Mutating a nanobody against an algal DUF101 protein

The target is a DUF101-domain-containing protein from core chlorophyte green algae, or possibly one domain of it. The site in question combines two strands, a stretch of helix and nearby loops, with both hydrophobic and acidic side chains.

Target sequence: MLLAGGSNLEEAFANAGLGMYNYMTPLTEIVPSCTWDFEVEGHDEQSLLYNFLDELLFVFSTDLLVCCELEVLHLDRETWKIRACGKGENFVRGQHASGTEIKAITYSAMQITEKDNDAEVFVIVDI

Starting nanobody, 113 residues: DVQLVESGGGLVQPGGSLRLSCAASESSFSDYSIAWYRQGPGEQRELVAVIFSRGGTMYADSVKGRFTISRDNAKNMVYLLMSNLRPEDTAVYYCNRYNSGPWGQGTQVTVSS

This is the structural model for those sequences.
């Protein structure tokens, strides 16, 4: 399970993404030598969180990209789009330690809580 | 497997621009994340830029803001537009599926006055 928070949703989403990556490999070993810019979209708050985490998982699983720094630059509540930026490097087996493989993001028990200057997300992942 | 051919290298002065091209032979090209790498004299090959299959781009910090990667899936092409070139950008440039081998011959870029 992933539990992450921040002062707003942008920080909570970014910290959830970093938490997911750190579960799969310790981020202290990752060099932020490359910058990745990407966008995702959904149709509501939960689908946006799902698609955001799914994109991060996809590039790790498919392209071996892992980010040790991650920022949601813009979260548009009218169009349900995220523009984000990550910094990291290629994951190299034998160089970077392997943690637990995450197979999928799930909607199961997904919670997004937002109050004044406090946001939290809770996501169950499939391992 | 997808075959990728690099072109567009040459000699330019510092501050100049070049556009490299990466041509693919396969119509499934849009399913792959494509990267440009480079290897300078006496150096290890390093990642320069990636364009991901789902969209999004990644750049080495040494080139971010100066280089732009793009793709045209209808033409099976990936491009690397290099601006404000510096002597340290001198290298053989390779395109490939991200995190894949084997390597082609590459295209030489030389930045020299």
């Amino acid at each position: 399970m992933l539990l992450a928070g921040g002062s707003n949703l942008e920080e909570a989403f970014a910290n959830a993404g970093l938490g997911m990556y750190n579960y799969m490999t310790p981020l202290t070993e990752i060099v932020p030598s490359c910058t990745w810019d990407f966008e995702v979209e959904g149709h509501d708050e939960q689908s946006l969180l799902y698609n955001f985490l799914d994109e991060l998982l996809f590039v790790f699983s498919t392209d071996l990209l892992v980010c040790c720094e991650l920022e949601v630059l813009h979260l548009d509540r009218e169009t349900w789009k995220i523009r984000a930026c990550g910094k990291g490097e290629n994951f190299v087996r034998g160089q970077h330690a392997s943690g637990t493989e995450i197979k999928a993001i799930t909607y199961s028990a997904m919670q997004i809580t937002e109050k004044d200057n406090d946001a939290e997300v809770f996501v169950i992942v499939d391992i | 497997d997808v075959q990728l051919v690099e072109s567009g290298g040459g000699l330019v002065q510092p501050g100049g621009s070049l556009r490299l091209s990466c041509a693919a032979s396969e119509s499934s090209f849009s399913d792959y994340s494509i990267a440009w790498y480079r290897q300078g004299p006496g150096e290890q090959r390093e990642l320069v830029a990636v364009i991901f299959s789902r969209g999004g781009t990644m750049y080495a910090d040494s080139v971010k803001g100066r280089f732009t990667i793009s793709r045209d899936n209808a033409k099976n092409m990936v491009y690397l537009l290099m601006s404000n070139l510096r002597p340290e950008d001198t290298a053989v440039y390779y395109c490939n599926r991200y995190n894949s081998g084997p390597w082609g011959q590459g295209t030489q870029v030389t930045v020299s006055s």

Numbering runs sequentially along each chain, without an antibody scheme. All structures and outcomes here are computed, and none has been tested experimentally. Each design is made from, and compared with, the best so far, which I call the working design.

Design 1. The nanobody gets threonine in place of both Ser53 and Arg54, in CDR2. The starting nanobody has no reliable pose, so neither residue has known contacts. The pair is predicted to be damaging. The pose stays uncertain, and the loss of arginine's charge cannot be separated from the added branching at 53.

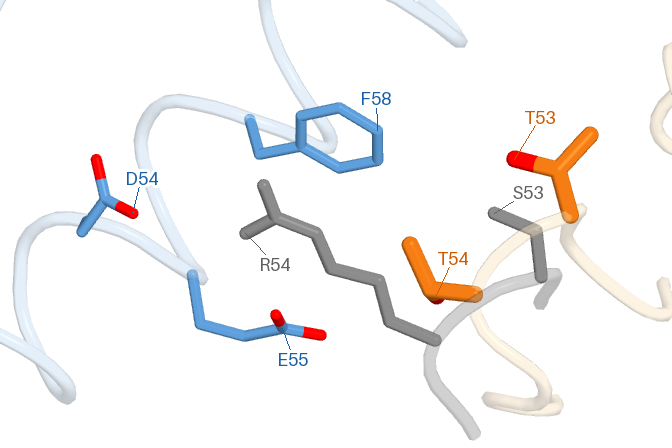
Threonines in place of binder Ser53 and Arg54 near target Asp54, Glu55 and Phe58, with old side chains gray, new ones orange and target residues blue. In every panel, a dashed line is a polar contact in that particular model; the discussion ignores those that don't recur across predictions.

Design 2. Glycine goes in place of binder Thr57, another CDR2 residue without assignable partners. The calculation disfavors it. No dependable pose emerges, though a third consecutive glycine might make this segment too flexible.

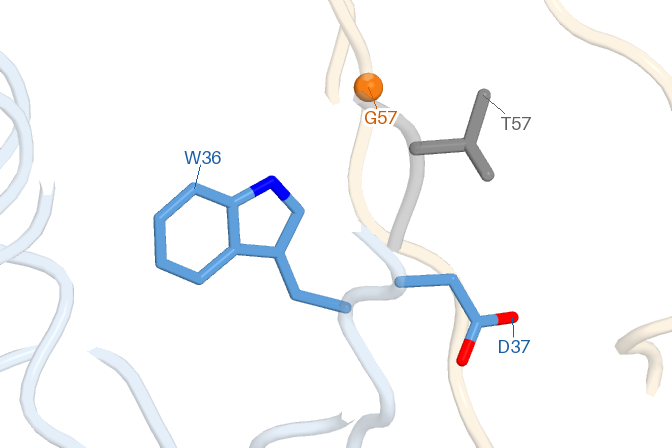
Glycine in place of binder Thr57, with target Trp36 and Asp37.

Design 3. The mutation is isoleucine in place of binder Tyr59, at the end of CDR2, whose contacts are likewise unknown. It is predicted to be tolerated, with essentially no change. The placement remains unresolved, and the starting nanobody stays the working design.

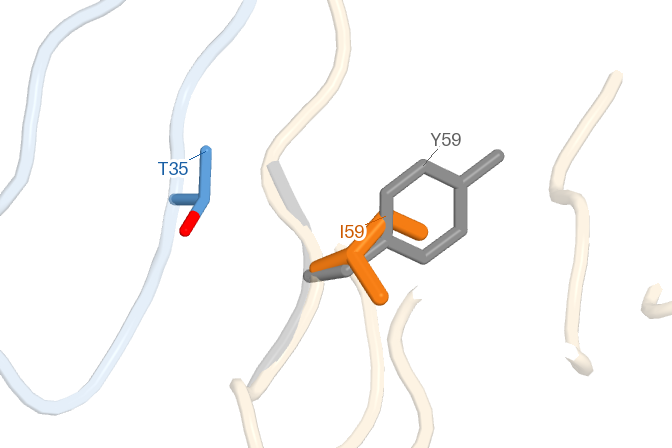
Isoleucine in place of binder Tyr59, with target Thr35.

Design 4. This binder has glycine in place of Ser33 in CDR1 and proline in place of Tyr59, neither with established contacts. Predicted affinity is lower, still without a trustworthy pose. Proline removes a backbone hydrogen-bond donor and glycine adds flexibility, so either could be responsible.

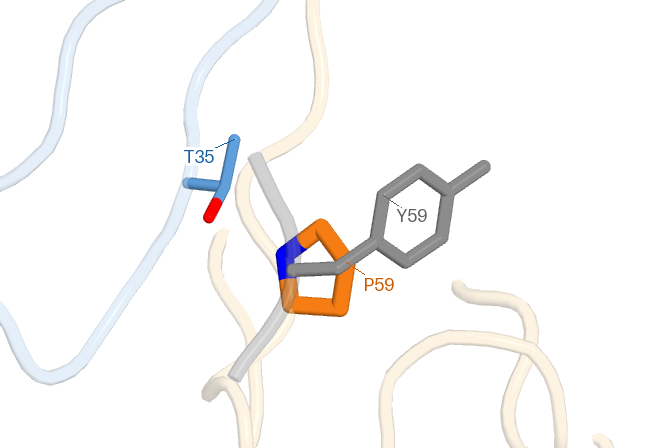
Proline in place of binder Tyr59, with target Thr35.

Design 5. Tryptophan in place of binder Ser33 puts a large ring where a small hydroxyl group had no defined partner. The modelled interaction gets weaker. With the pose still unsettled, crowding is only a guess at the cause.

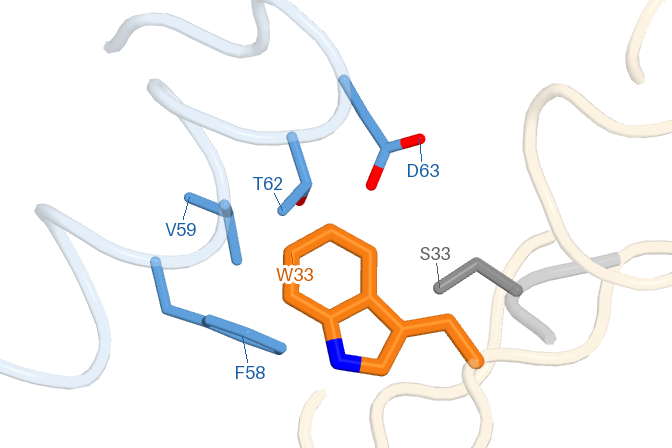
Tryptophan in place of binder Ser33, with target Phe58, Val59, Thr62 and Asp63.

Design 6. Here the binder takes arginine in place of Gly56, a CDR2 residue with no contacts to go on. This is disfavored by the calculation. No reliable complex is available to explain why, although a long, charged side chain may be hard to accommodate.

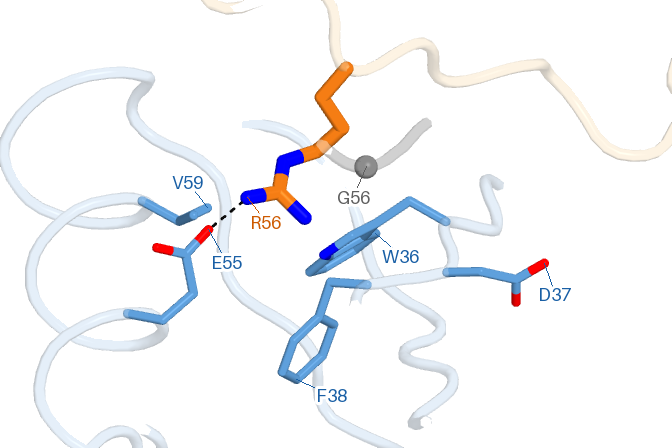
Arginine in place of binder Gly56, with target Trp36, Asp37, Phe38, Glu55 and Val59.

Design 7. Serine goes in place of the same Gly56, again starting from unknown contacts. Predicted affinity is much higher, and this becomes the working design. There is now a confident pose, in which binder Ser56 hydrogen-bonds to target Trp36 and rests against both Trp36 and Phe38. Serine seems small enough to fit beside these aromatic residues while supplying a polar group that glycine lacks.

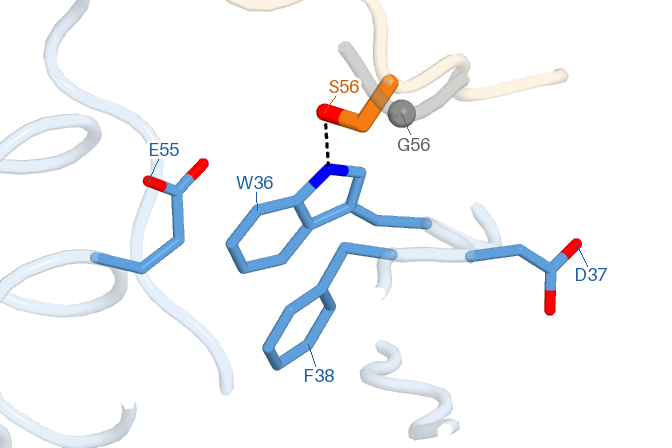
Serine in place of binder Gly56, with target Trp36, Asp37, Phe38 and Glu55.

Design 8. The mutation is leucine in place of binder Thr57, whose backbone hydrogen-bonds to that of target Asp37. It is predicted to be advantageous and joins Ser56 in the working design. Leucine keeps the same bond and adds no contact, so the interface does not explain the gain. It may suit the local shape of the nanobody better.

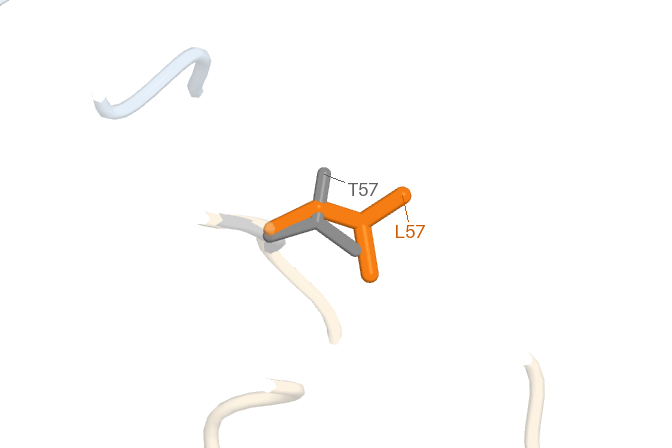
Leucine in place of binder Thr57, with no target residue near enough to draw.

Design 9. Asparagine goes in place of binder Ser33, which hydrogen-bonds to target Asp63. The modelled interaction gets much weaker. Asparagine also bonds to Asp63, so the contacts leave the drop unexplained. Together with the earlier tryptophan result, it suggests that extra bulk fits poorly here.

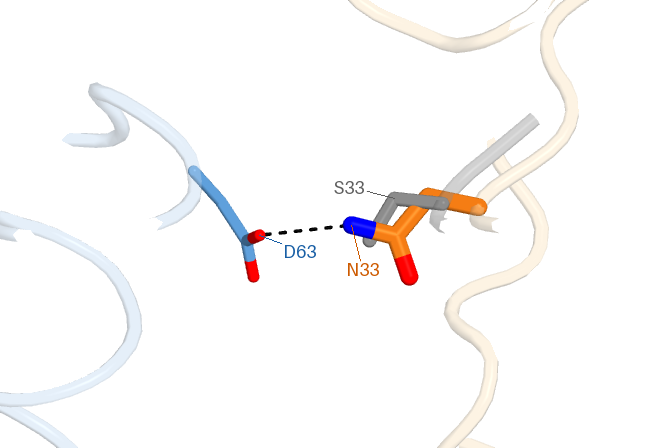
Asparagine in place of binder Ser33, with target Asp63.

Design 10. This one has tryptophan in place of binder Leu57, which meets the target only through its backbone bond with Asp37. The calculation strongly disfavors it. Yet tryptophan retains that bond, adds another to Asp37 and lies against it. Perhaps covering a carboxylate with a large ring costs more than the new bond returns.

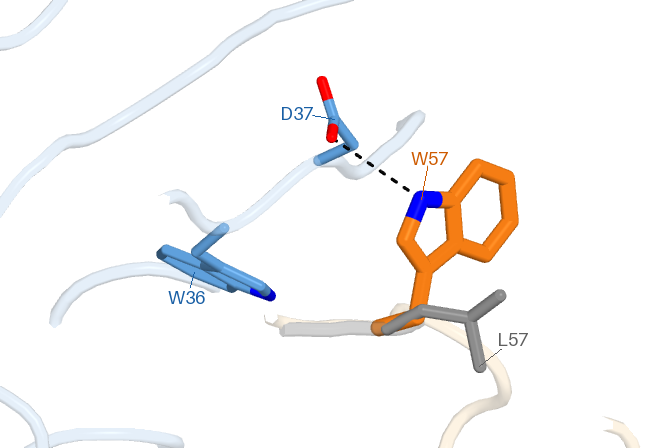
Tryptophan in place of binder Leu57, with target Trp36 and Asp37.

Design 11. The binder gets serine in place of Leu57 and lysine in place of Tyr59, residues that pair backbone to backbone with target Asp37 and Thr35, respectively. Predicted affinity is lower. Both backbone bonds survive, but two framework salt bridges vanish: binder Asp61 with target Lys87, and binder Lys64 with target Asp37. Their loss could explain the decline, though it cannot be pinned on either mutation.

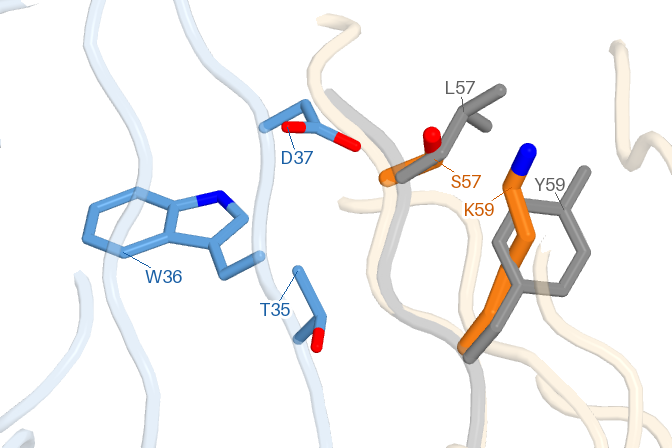
Serine and lysine in place of binder Leu57 and Tyr59, with target Thr35, Trp36 and Asp37.

Design 12. Asparagine in place of binder Ser33, the partner of target Asp63, is combined with arginine in place of binder Met58. That CDR2 methionine nestles against target Cys34, Thr35, Trp36 and Leu65. The pair is predicted to be severely damaging, and no confident pose remains. Asn33 alone was already costly but kept a pose, so a charge in this largely hydrophobic patch probably adds further disruption.

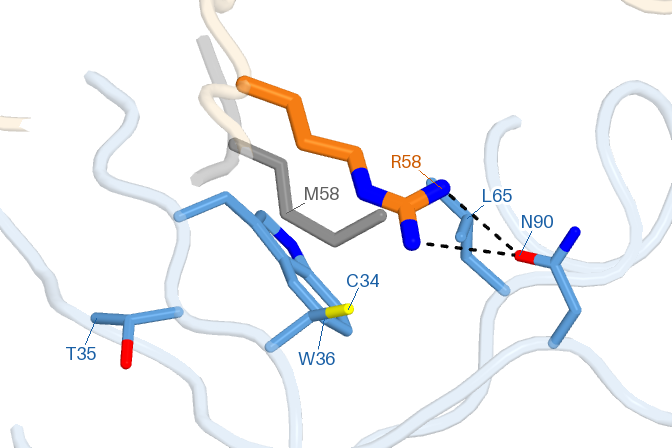
Arginine in place of binder Met58, with target Cys34, Thr35, Trp36, Leu65 and Asn90.

Design 13. The mutations are threonine in place of binder Leu57, backbone-paired with target Asp37, and tryptophan in place of binder Met58, which fills the patch just described. Predicted affinity falls sharply, and the pose becomes unreliable. Design 7 held a pose with Thr57, which points to the tryptophan. Its rigid ring probably cannot fit where flexible methionine does.

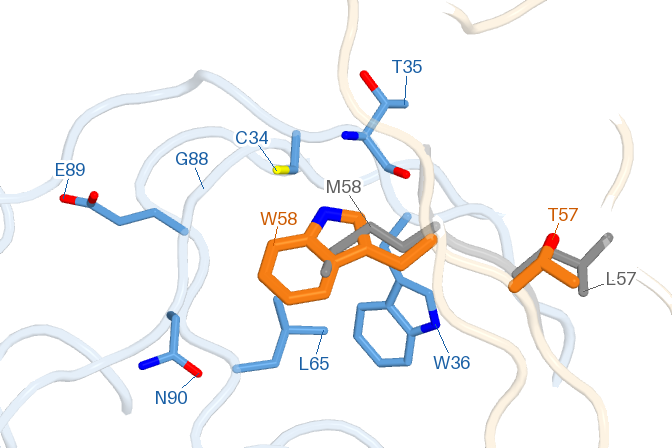
Threonine and tryptophan in place of binder Leu57 and Met58, with target Cys34 to Trp36, Leu65 and Gly88 to Asn90.

Design 14. The binder takes phenylalanine in place of Tyr59, backbone-bonded to target Thr35, and asparagine in place of Tyr98, a CDR3 residue lying against target Asp63. The modelled interaction gets much stronger, and both mutations enter the working design. Phe59 keeps the backbone bond, while Asn98 touches target Leu64 as well as Asp63. Binder Leu47, Val50 and Phe52 gain contacts with target Asn90, Leu64 and Phe58, respectively. Binder Ser33 and Phe52 let go of target Asp63, and binder Leu57 loses its backbone bond. A smaller residue at 98 may let the nanobody settle into better hydrophobic packing, but neither mutation is tested alone.

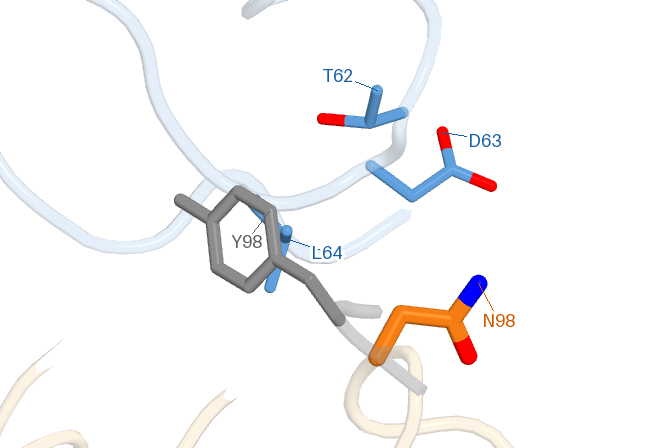
Asparagine in place of binder Tyr98, with the old binder laid onto the new pose beside target Thr62, Asp63 and Leu64.

Design 15. Methionine goes in place of binder Asn98, which contacts target Asp63 and Leu64. The calculation disfavors it. Methionine touches only Asp63, and the surrounding rearrangement reverses: the new packing by binder Leu47, Val50 and Phe52 disappears, and the older contacts return. Since Phe59 is still present, this supports the idea that a compact residue at 98 helps the nanobody reach target Leu64.

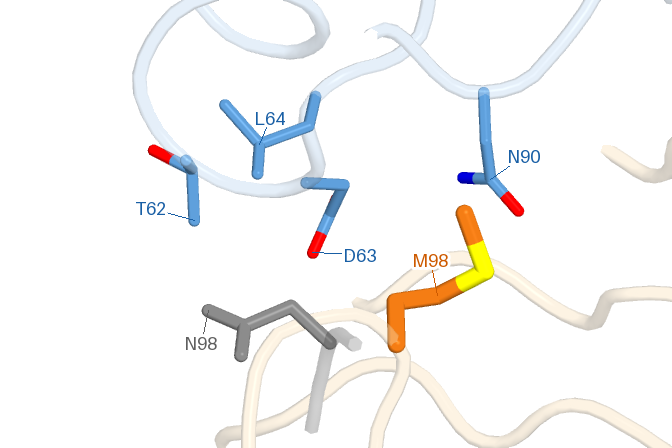
Methionine in place of binder Asn98, with target Thr62, Asp63, Leu64 and Asn90.

Design 16. The binder gets tyrosine in place of Phe52 and glutamate in place of Ser53. Phe52 sits among target Trp36, Phe58, Val59, Leu64 and Leu65, whereas Ser53 only grazes Phe58. Predicted affinity is far lower. Tyr52 keeps target Trp36 and Leu65 but trades the others for Asp63, and Glu53 leans on target Phe58. Binder Leu47 loses target Asn90, and binder Val50 and Asn98 lose Leu64. Hydrogen bonds form from binder Ser33 and Asn98 to target Asp63, and the Leu57 backbone bond returns, evidently without compensating. A hydroxyl in a hydrophobic pocket or a negative charge near an acidic surface could each be the cause.

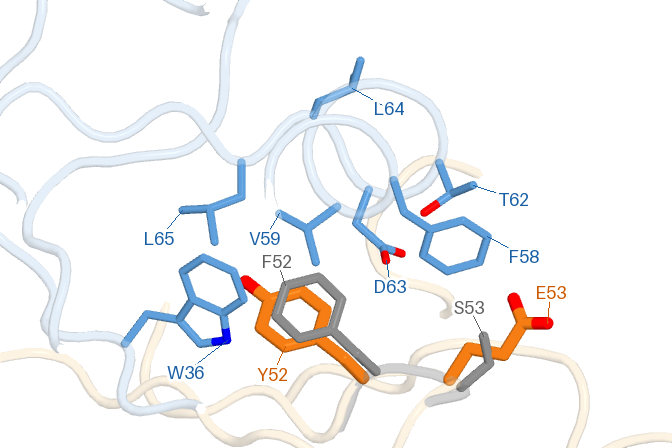
Tyrosine and glutamate in place of binder Phe52 and Ser53, with target Trp36, Phe58, Val59 and Thr62 to Leu65.

The best overall is design 14, carrying Ser56, Leu57, Phe59 and Asn98. It has a confident modelled interface and much higher predicted affinity than the start.

Final sequence: DVQLVESGGGLVQPGGSLRLSCAASESSFSDYSIAWYRQGPGEQRELVAVIFSRGSLMFADSVKGRFTISRDNAKNMVYLLMSNLRPEDTAVYYCNRNNSGPWGQGTQVTVSS

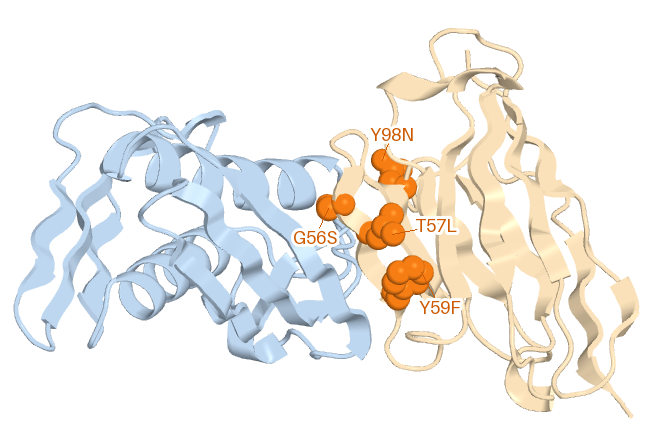
The final complex, with the target pale blue, the binder pale orange and side chains that differ from the start as orange spheres.

For this target, the predictions favor a hydrophobic center supplied by CDR2. Binder Phe52 provides an aromatic ring among target Trp36, Phe58, Val59, Leu64 and Leu65. Flexible Met58 covers target Cys34, Trp36 and Leu65, and Val50 meets target Leu64. Binder position 56 does best with a small hydrogen-bonding side chain, 57 with leucine, and 98 with compact asparagine.

Polar contacts surround that center. Binder Phe59 and Asp61 pair with the target backbone at Thr35 and Ser33. Binder Arg54 forms salt bridges with target Asp54 and Glu55, as binder Lys64 does with target Asp37, while binder Asn99 hydrogen-bonds to target Asn90.

The calculations argue against larger residues at binder position 33, arginine at 56, tryptophan at 57, charge or bulk at 58, methionine at 98, and Tyr52 combined with Glu53. They generally favor preserving the hydrophobic fit over adding hydrogen bonds at its expense.